Client: The site I'm looking at has a glutamate on a helix, an acid with arginines for neighbours, and an antibody sits right over it. What am I working with?

Consultant: The target is a bacterial enamine/imine deaminase, and the binder is an antibody Fv with a heavy chain (HC) and a light chain (LC). Nothing here has been measured in a lab: the structures are computed, and each effect is called from a structure prediction model's own rating of the interface. Residues are numbered sequentially along each chain shown.

Target sequence: MTKQAIETAKAPSAIGTYSQAVRAGSTVYLSGQIGLEPESMQMAEGIEAQTRRVFDNLRAVAEAAGGSLDGMVKLTVYLTDLAHFPRINEIMAEYFRKPYPARAAVGVAALPRGAMVEIEGVMALP

Starting design: VH: EVQLQESGPSLVKPSQTLSLTCSVTGDSIDLVFWNWIRKFPGNKLEYMGYIFDTGSTLYSPSLKSRISITRDTSKNQHYLQLNSVTSEDTATYYCASTIPGKGGALEYWGQGTTLTVSS VL: DIVMTQSHKFMSTSVGHRVSITCKASQDISYHLAWYQQKPGQSPKLLIYWADRRNTGVPDRFTGSGSGTDFTLTISNVQSEDLADYFCQQNLLSSKTFGGGTKLEIK

In silico complex, binder last:
């Protein structure tokens, strides 16, 4: 199995010992995204804007890997406040078509850079 | 084919509550947001709000104190109530729906119904 | 709240020409923008979502572009049936504000 790093300027640069995504065969593992604007690296304000920015970033990475959000098979949602989960659920419907990806939502004590939400995913290529 | 149709009165008096119904026919299984939009004289569109498949609602901030959107899934209908209307609420009212994966864009629209607020 | 400005209320063109309709957001909305067409006597019709994604059934001559604050709907090879009002809408915030509209007239 050959490991191929995926990179795009349309998502925040990977700063540190990780890739934006890694392809292994027909499966792509997408790193967790927080609500950063790709060029400025500024955090969006509020749960709605952060969540949309997260999905915008995941979409950019999925497309760079040769897929799309339609190929997403698993998402894990990390929230510092699970009271936001109903709103995350609604925003997901703006980005994903049926059948929806498998999903977990987990409450955490903190996220990088004070983020309110972080989402990682697994995508199947066609 | 999915079709949306607005129904309700064409005339409402000031200070009363505007009440409209949207009836949805055809295969609606992909529709998850049930929206109301209005168009004023002078050709200006205003987004009013939605009810989501789970029953959650989201309203435009300018209308938040006066608006209510509800749904009856057994009748495949959703409803708009707007309290304390004035002549500034005279408009053509549209119901609309979105399907998943299109950024919340309004895919299907009703024909529109014109409602006048006048004494 | 986000103000969406379409600076030209009216535009005129001829069949076969190219026209560009602009929309400016008062703050960065990334690509959370939709374009709608409303022909006389009809309800609005979705043309473009996410700034540049053409909706199902929309002819190739309709192209959306832009991100951030400046957005353009370009109609190439304009046809007589393209006579309509064109509206942009931001989908970033719950107000989901529409632009004021641009009426395209065709000679």
């Amino acid at each position: 199995m050959t490991k191929q790093a995926i990179e795009t300027a349309k998502a925040p640069s990977a700063i540190g010992t990780y890739s934006q995504a890694v392809r292994a065969g027909s499966t792509v593992y997408l790193s967790g995204q927080i609500g950063l604007e790709p060029e400025s690296m500024q955090m969006a304000e509020g749960i709605e804007a952060q969540t949309r920015r997260v999905f915008d970033n995941l979409r950019a990475v999925a497309e760079a890997a040769g897929g799309s959000l339609d190929g997403m098979v698993k998402l894990t949602v990390y929230l510092t406040d699970l009271a936001h989960f109903p709103r995350i659920n609604e925003i997901m419907a703006e980005y994903f078509r049926k059948p929806y990806p498998a999903r977990a939502a987990v409450g955490v004590a903190a996220l990088p850079r004070g983020a309110m939400v972080e989402i990682e995913g697994v995508m199947a290529l066609p | 084919e999915v079709q949306l149709q607005e129904s309700g009165p064409s005339l409402v008096k000031p200070s009363q509550t505007l009440s409209l119904t949207c009836s949805v026919t055809g295969d609606s299984i992909d529709l998850v947001f049930w929206n109301w939009i209005r168009k004023f004289p002078g050709n200006k569109l205003e987004y009013m709000g939605y009810i989501f498949d789970t029953g959650s609602t989201l309203y435009s901030p300018s209308l938040k104190s006066r608006i209510s959107i509800t749904r009856d899934t057994s009748k495949n209908q959703h409803y708009l109530q707007l309290n304390s209307v004035t002549s500034e609420d005279t408009a053509t009212y549209y119901c609309a729906s979105t399907i998943p994966g299109k950024g919340g864009a309004l895919e299907y629209w009703g024909q529109g119904t014109t409602l006048t607020v006048s004494s | 709240d986000i103000v969406m400005t379409q600076s030209h209320k009216f535009m005129s063109t001829s069949v076969g020409h190219r026209v560009s309709i602009t929309c400016k957001a008062s703050q960065d909305i990334s690509y959370h923008l939709a374009w709608y067409q409303q022909k006389p006597g009809q309800s609005p019709k979705l043309l473009i979502y996410w700034a540049d994604r053409r909706n199902t059934g929309v002819p190739d001559r309709f192209t959306g572009s832009g991100s951030g604050t400046d957005f353009t709907l370009t109609i190439s090879n304009v046809q007589s049936e393209d006579l309509a009002d064109y509206f942009c809408q931001q989908n970033l915030l719950s107000s989901k504000t529409f632009g004021g509209g641009t009426k395209l007239e065709i000679k």

Client: So that glutamate is the target's Glu90. What holds it at the start?

Consultant: In the model, HC Phe33, Tyr50 and Phe52 pack on it, and HC Tyr50 and Ser56 hydrogen-bond to it. The LC covers a more basic patch, around the target's Arg52 and Arg59, with Asp56 and Tyr95 close by. This starting design is the first baseline.

Client: HC Ile29, in the first heavy loop, makes a backbone hydrogen bond to the target's Lys98. HC Tyr50, in the second, bonds to Arg87 and Glu90. I'm worried that isoleucine 29 to proline with tyrosine 50 to aspartate might wreck binding. Should I be?

Consultant: No, the prediction is that binding stays about the same, so the baseline stands. Both residues lose their steady contacts, but HC Asp30 now forms a salt bridge with the target's Lys98. That opposite-charge pairing may offset the losses.

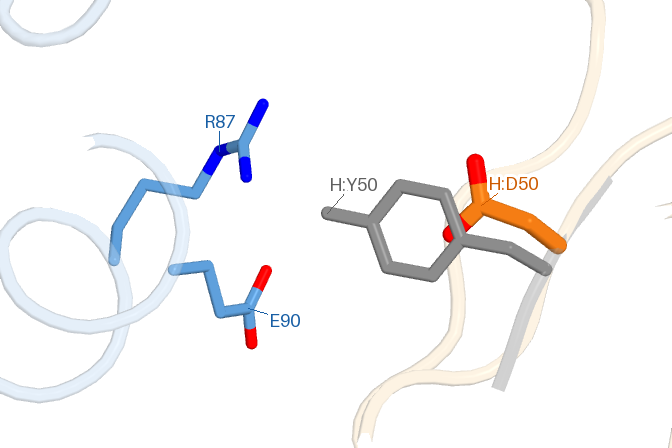
HC tyrosine 50 to aspartate, near the target's Arg87 and Glu90, with the old side chain gray, the new one orange and target residues blue. In every panel, a dashed line is a polar contact in that particular model; only those that persist from model to model count as bonds in the text.

Client: Next, HC glycine 103 to proline, in the third heavy loop, with LC histidine 32 to tyrosine, in the first light loop. Gly103 pairs backbone to backbone with the target's Glu94; His32 packs on Arg52 and hydrogen-bonds to Asp56 and Tyr95. Is that something I'd regret ordering, binding-wise?

Consultant: No, it is predicted to improve binding, and it becomes the new baseline. HC Pro103 packs on the target's Tyr95. LC Tyr32 keeps Arg52 and Asp56, while its neighbour LC Tyr31 now reaches the target's Arg53. Added nonpolar and aromatic surface probably helps, though the two substitutions can't be separated.

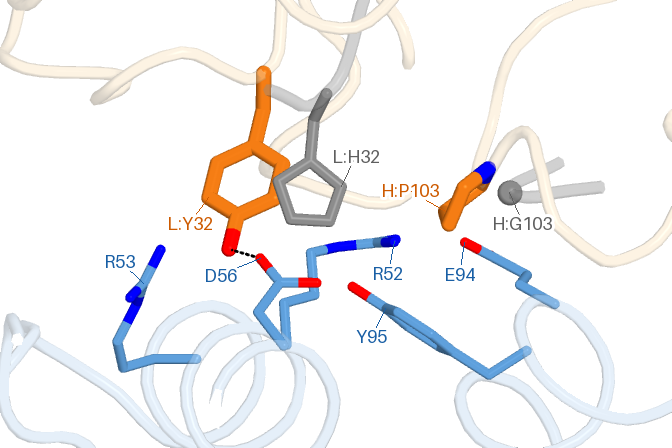
LC histidine 32 to tyrosine and HC glycine 103 to proline, with the target's Arg52, Arg53, Asp56, Glu94 and Tyr95.

Client: HC Phe52, in the second heavy loop, packs on the target's Glu90 and Ala93. Is the phenylalanine 52 to tyrosine variant predicted to be the better binder here?

Consultant: No, it is predicted to be worse, so the baseline is unchanged. Tyr52 keeps both packing contacts and even adds a hydrogen bond to the target's Asn89. Perhaps the extra polar group costs more in this packed spot than its bond returns.

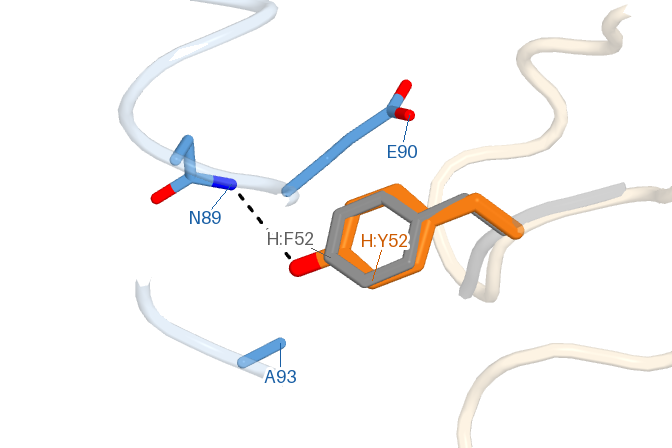
HC phenylalanine 52 to tyrosine, with the target's Asn89, Glu90 and Ala93.

Client: Would the HC phenylalanine 52 to leucine variant hurt the binder's grip on the target? It stays greasy, at least.

Consultant: Yes, binding is predicted to weaken by a large margin, and the baseline stays. Leu52 still packs on the target's Glu90 but loses Ala93. HC Tyr50 stops packing on Glu90, and HC Ser56 loses its hydrogen bond there. Leucine is smaller and lacks an aromatic ring, so it likely fills this spot less well.

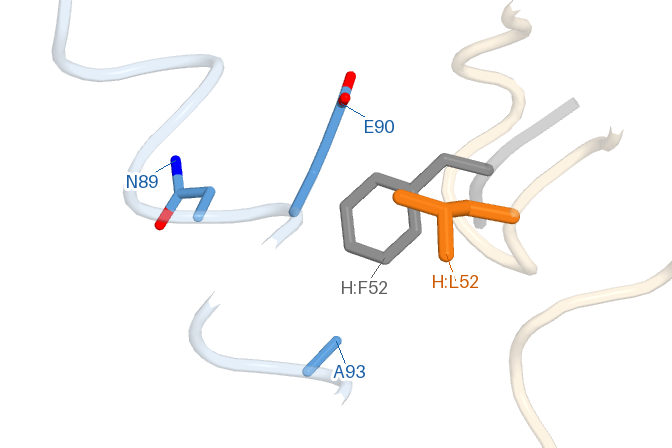
HC phenylalanine 52 to leucine, with the target's Asn89, Glu90 and Ala93.

Client: Please excuse the basic question, but what does HC phenylalanine 33 to histidine, together with phenylalanine 52 to alanine, do to affinity for the target? Phe33 packs on the target's Glu90, Ala93 and Glu94, right beside Phe52's contacts.

Consultant: It is predicted to reduce it greatly, so the baseline holds. His33 keeps only Glu94, by packing and a hydrogen bond, and Ala52 has no steady contact. Losing nonpolar bulk at two adjoining places is the likely reason, but the shares are unknown.

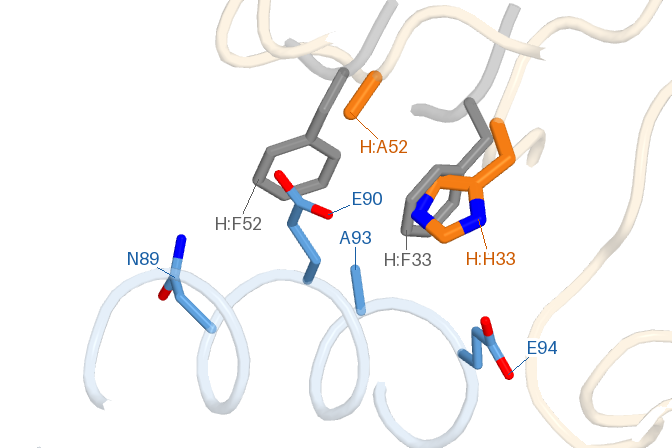
HC phenylalanine 33 to histidine and phenylalanine 52 to alanine, with the target's Asn89, Glu90, Ala93 and Glu94.

Client: HC Pro100, in the third heavy loop, packs on the target's Phe96 and Arg97. LC Ser94, in the third light loop, makes a backbone hydrogen bond to Glu48. Suppose someone swapped in HC proline 100 to methionine and LC serine 94 to glycine. Would that be an upgrade for binding?

Consultant: No, the prediction is a downgrade, and the baseline stays. Met100 keeps both contacts and adds the target's Tyr95, and Gly94 keeps its backbone bond. The contacts don't explain the result.

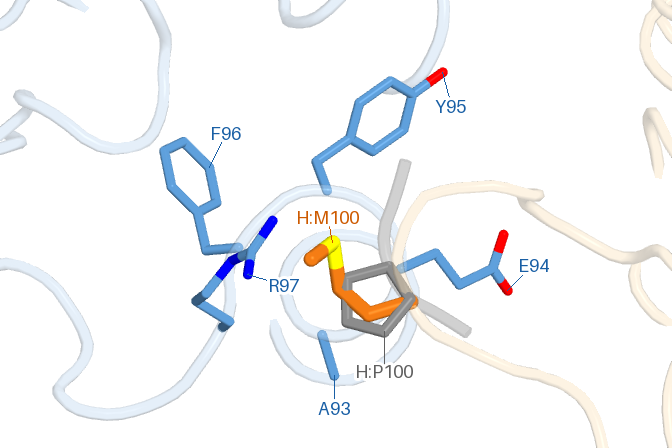
HC proline 100 to methionine, with the target's Ala93, Glu94, Tyr95, Phe96 and Arg97.

Client: HC Ser56, in the second heavy loop, hydrogen-bonds to the target's Glu90, and LC Asn91, in the third light loop, makes a backbone hydrogen bond to Arg52. I'm worried that HC serine 56 to arginine with LC asparagine 91 to histidine might wreck binding. Should I be?

Consultant: No, the pair is predicted to enhance it, and this variant is the new baseline. HC Arg56 forms a salt bridge with the target's Glu90 and packs on Pro86, despite sitting near the like-charged Arg87. LC His91 touches Arg52 only lightly. The new charge pairing is a plausible source of the gain, but nothing isolates it from the histidine.

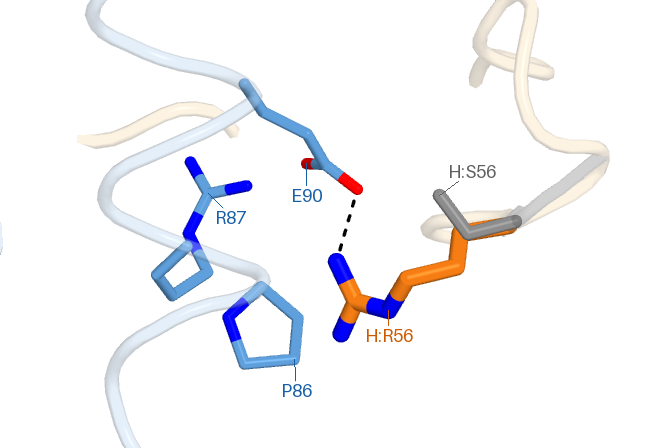
HC serine 56 to arginine, with the target's Pro86, Arg87 and Glu90.

Client: Now HC threonine 54 to aspartate with LC tyrosine 31 to proline. Thr54 only brushes the target's Asn89, but LC Tyr31 packs on and hydrogen-bonds to the target's Arg53 and Asp56. Is that something I'd regret ordering, binding-wise?

Consultant: Probably; binding is predicted to get worse, and the baseline is kept. HC Asp54 lands near the target's Glu90, acid against acid, and LC Pro31 retains only a faint touch on Arg53. Either change could be to blame.

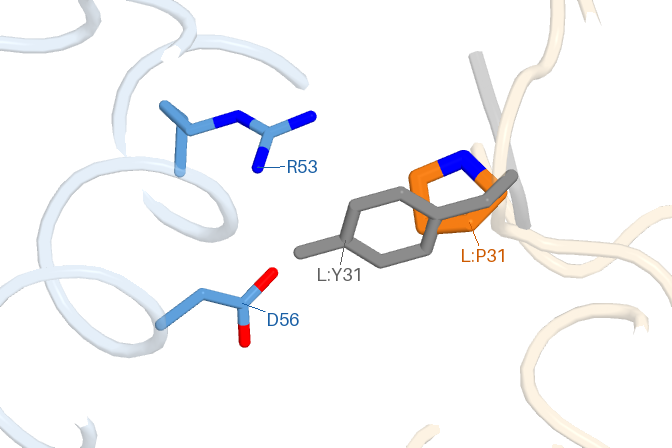
LC tyrosine 31 to proline, with the target's Arg53 and Asp56.

Client: LC Leu92, in the third light loop, packs on the target's Ala49 and makes a backbone hydrogen bond to Arg52. Is the leucine 92 to tryptophan variant predicted to be the better binder here?

Consultant: Yes, it is predicted to be better, and it becomes the new baseline. Trp92 keeps both contacts and also packs on the target's Arg52 and Arg53. LC Tyr31 trades its hydrogen bond to Arg53 for one to Arg59. A large aromatic side chain can lie against arginines without adding charge, which probably suits this basic patch.

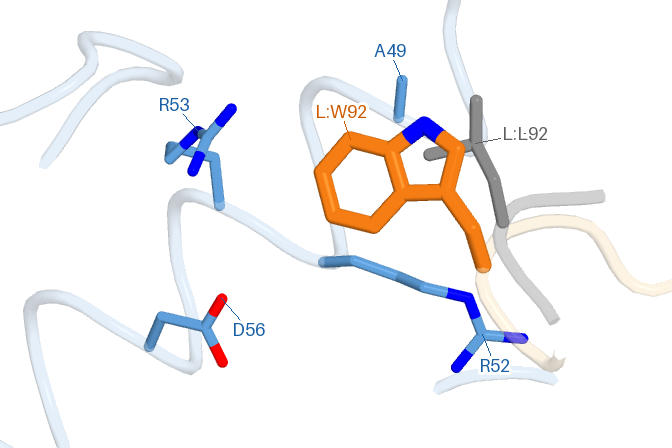
LC leucine 92 to tryptophan, with the target's Ala49, Arg52, Arg53 and Asp56.

Client: Would the variant with HC phenylalanine 52 to alanine and LC tryptophan 92 back to leucine hurt the binder's grip on the target? Phe52 still packs on Glu90 and Ala93, and Trp92 on Ala49, Arg52 and Arg53.

Consultant: Yes, it is predicted to weaken binding greatly, so the baseline stays. HC Ala52 hardly reaches the target's Glu90, and LC Leu92 keeps Ala49 but not the arginine packing. Less side-chain bulk on both chains is the likely cause.

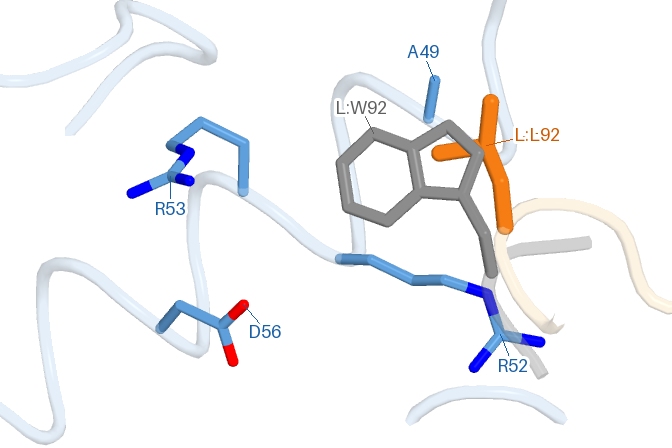
LC tryptophan 92 to leucine, with the target's Ala49, Arg52, Arg53 and Asp56.

Client: Please excuse the basic question, but what does HC phenylalanine 52 to alanine with LC tyrosine 31 to lysine do to affinity for the target? Tyr31 now hydrogen-bonds to the target's Asp56 and Arg59 and packs on Asp56.

Consultant: It is predicted to reduce it, leaving the baseline in place. HC Ala52 again makes only slight contact with Glu90, and LC Lys31 finds no steady partner. Lost bulk on one side and a positive charge near arginines on the other may both contribute.

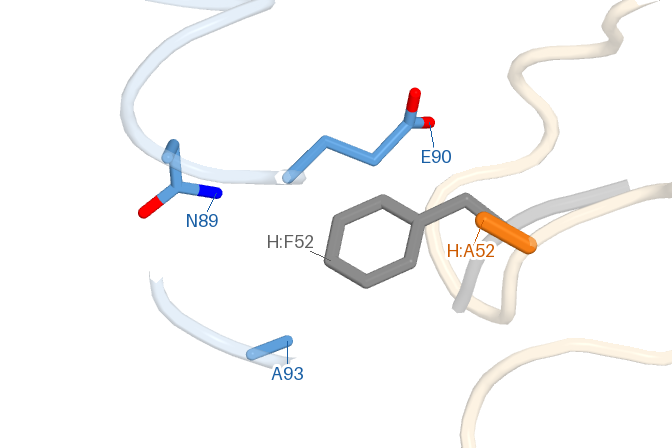
HC phenylalanine 52 to alanine, with the target's Asn89, Glu90 and Ala93.

Client: Suppose someone swapped in HC phenylalanine 33 to glutamine, replacing the ring that packs on the target's Glu90, Ala93 and Glu94. Would that be an upgrade for binding?

Consultant: No, a downgrade is predicted, and the baseline remains. Gln33 only grazes the target's Glu94, and HC Ile29 loses its backbone bond to Lys98. A polar side chain probably can't replace the nonpolar packing here.

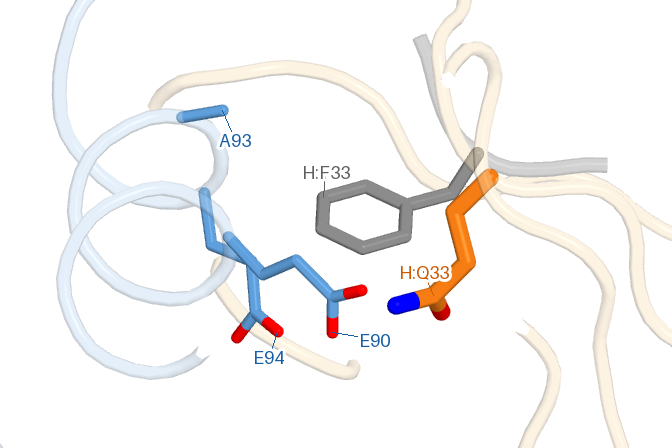
HC phenylalanine 33 to glutamine, with the target's Glu90, Ala93 and Glu94.

Client: HC Tyr50 hydrogen-bonds to the target's Arg87 and Glu90. LC Tyr32 packs on Arg52 and Asp56 and hydrogen-bonds to Asp56 and Tyr95. I'm worried that HC tyrosine 50 to histidine with LC tyrosine 32 to lysine might wreck binding. Should I be?

Consultant: Yes, binding is predicted to worsen by a large margin, and the baseline stays. HC His50 has no steady contact. LC Lys32 does gain a salt bridge with the target's Asp56 and keeps Tyr95, but the packing on Arg52 goes, from LC Trp92 too. One new charge pair apparently doesn't repay the lost aromatic contacts.

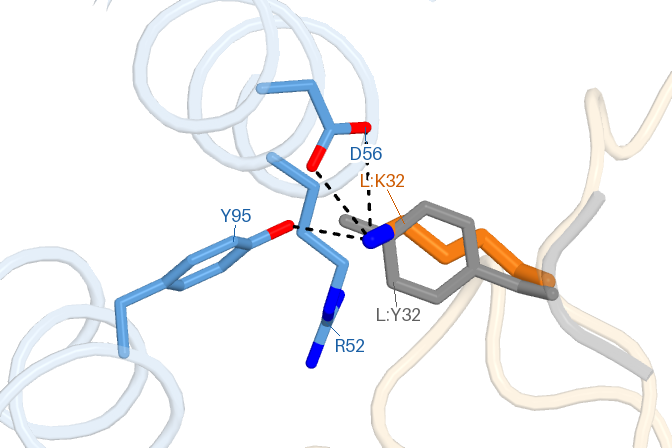
LC tyrosine 32 to lysine, with the target's Arg52, Asp56 and Tyr95.

Client: Next, HC proline 100 to methionine with lysine 102 to proline, both in the third heavy loop. Pro100 packs on the target's Phe96 and Arg97 and makes a backbone hydrogen bond to Arg97; Lys102 just grazes Glu94. Is that something I'd regret ordering, binding-wise?

Consultant: Probably; binding is predicted to get much worse, so the baseline stands. Met100 holds only Arg97, and HC Gly101 loses its backbone pairing with the target's Glu94, though HC Gly104 gains a backbone bond there. Moving prolines may have reshaped the loop, but the two effects can't be split.

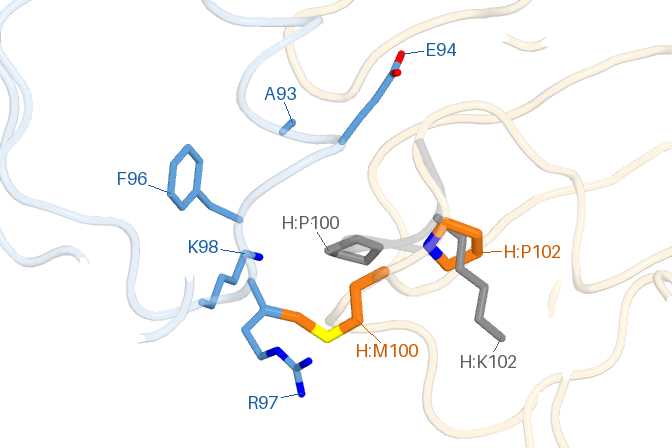
HC proline 100 to methionine and lysine 102 to proline, with the target's Ala93, Glu94, Phe96, Arg97 and Lys98.

Client: LC Leu93, in the third light loop, makes just light contact with the target's Glu48, Ala49 and Arg52. Is the leucine 93 to glycine variant predicted to be the better binder here?

Consultant: No, it is predicted to be far worse, and the baseline is kept. Gly93 still touches Arg52 lightly, so the contacts alone don't account for so large a drop. Glycine's flexibility may loosen the loop that carries Trp92.

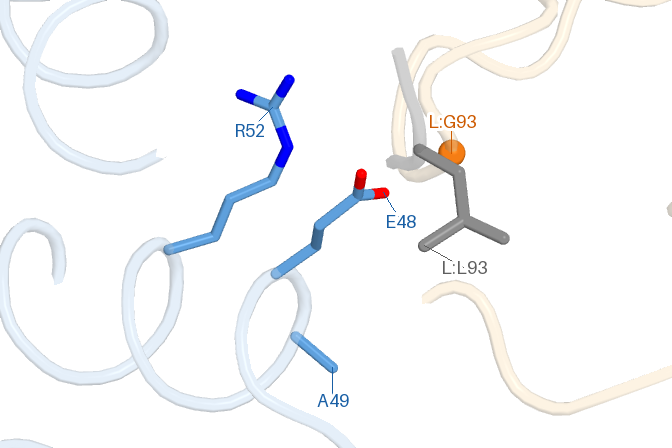
LC leucine 93 to glycine, with the target's Glu48, Ala49 and Arg52.

Client: Would the variant with HC tyrosine 50 to asparagine and isoleucine 99 to tyrosine hurt the binder's grip on the target? Tyr50 bonds to Arg87 and Glu90, while Ile99, in the third heavy loop, barely meets Glu94.

Consultant: Yes, it is predicted to weaken binding greatly, so the baseline holds. Neither new residue has a steady contact, and HC Phe33 and Phe52 lose part of their packing on the target's helix. The shorter Asn50 may simply not reach, but Tyr99 could share the blame.

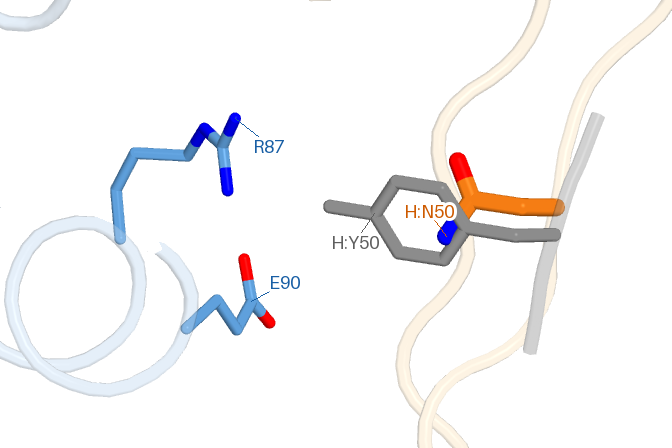
HC tyrosine 50 to asparagine, with the target's Arg87 and Glu90.

Client: HC Asp30, in the first heavy loop, lies lightly against the target's Arg97 and Lys98. Please excuse the basic question, but what does aspartate 30 to glutamine do to affinity for the target?

Consultant: It is predicted to leave it about the same, so the baseline doesn't move. Gln30's side chain hydrogen-bonds to the backbone of the target's Lys98 and packs on that residue, while HC Pro100 loses its backbone bond to Arg97. Those changes may cancel.

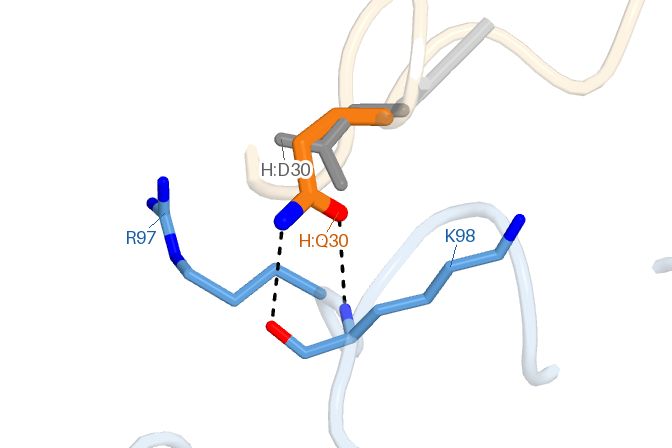
HC aspartate 30 to glutamine, with the target's Arg97 and Lys98.

Client: Which design comes out on top?

Consultant: The one that adopted LC Trp92. It also carries HC Arg56 and Pro103 and LC Tyr32 and His91, and it is predicted to be far better than the start.

Best design: VH: EVQLQESGPSLVKPSQTLSLTCSVTGDSIDLVFWNWIRKFPGNKLEYMGYIFDTGRTLYSPSLKSRISITRDTSKNQHYLQLNSVTSEDTATYYCASTIPGKPGALEYWGQGTTLTVSS VL: DIVMTQSHKFMSTSVGHRVSITCKASQDISYYLAWYQQKPGQSPKLLIYWADRRNTGVPDRFTGSGSGTDFTLTISNVQSEDLADYFCQQHWLSSKTFGGGTKLEIK

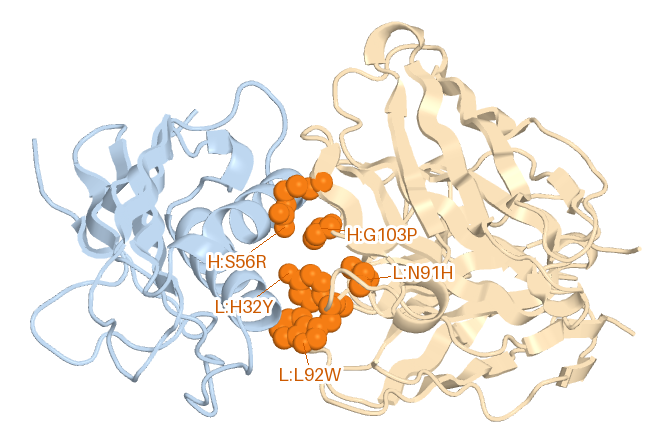
The whole final complex, target pale blue and binder pale orange, with the side chains that differ from the start as orange spheres.

Client: So what does this target want from a binder?

Consultant: On the heavy side, the predictions favor nonpolar aromatics against the helix with Glu90 and Ala93. Phenylalanine at HC 52 beats tyrosine and leucine outright, and alanine appears only in losing pairs. Phenylalanine at HC 33 beats glutamine. Arginine at HC 56 suits Glu90, though it was tried only alongside LC His91. Tyrosine at HC 50 looks worth keeping, with some doubt: its histidine and asparagine variants fall far behind, yet aspartate, paired with another change, holds even.

On the light side, the arginine patch favors large, uncharged aromatics. Tryptophan at LC 92 has the clearest support; tyrosines at LC 31 and 32 look useful, but were tested only in pairs. Keep leucine at LC 93, even though its contacts are slight. In the third heavy loop, proline at 100 and 103 is favored, again from paired changes.

What to avoid is shrinking the aromatics, putting glycine at LC 93, and, more tentatively, placing lysine by the arginines or an acid beside Glu90. HC 30 seems tolerant. All of this is what the predictions favor; whether any of these designs binds is still unknown.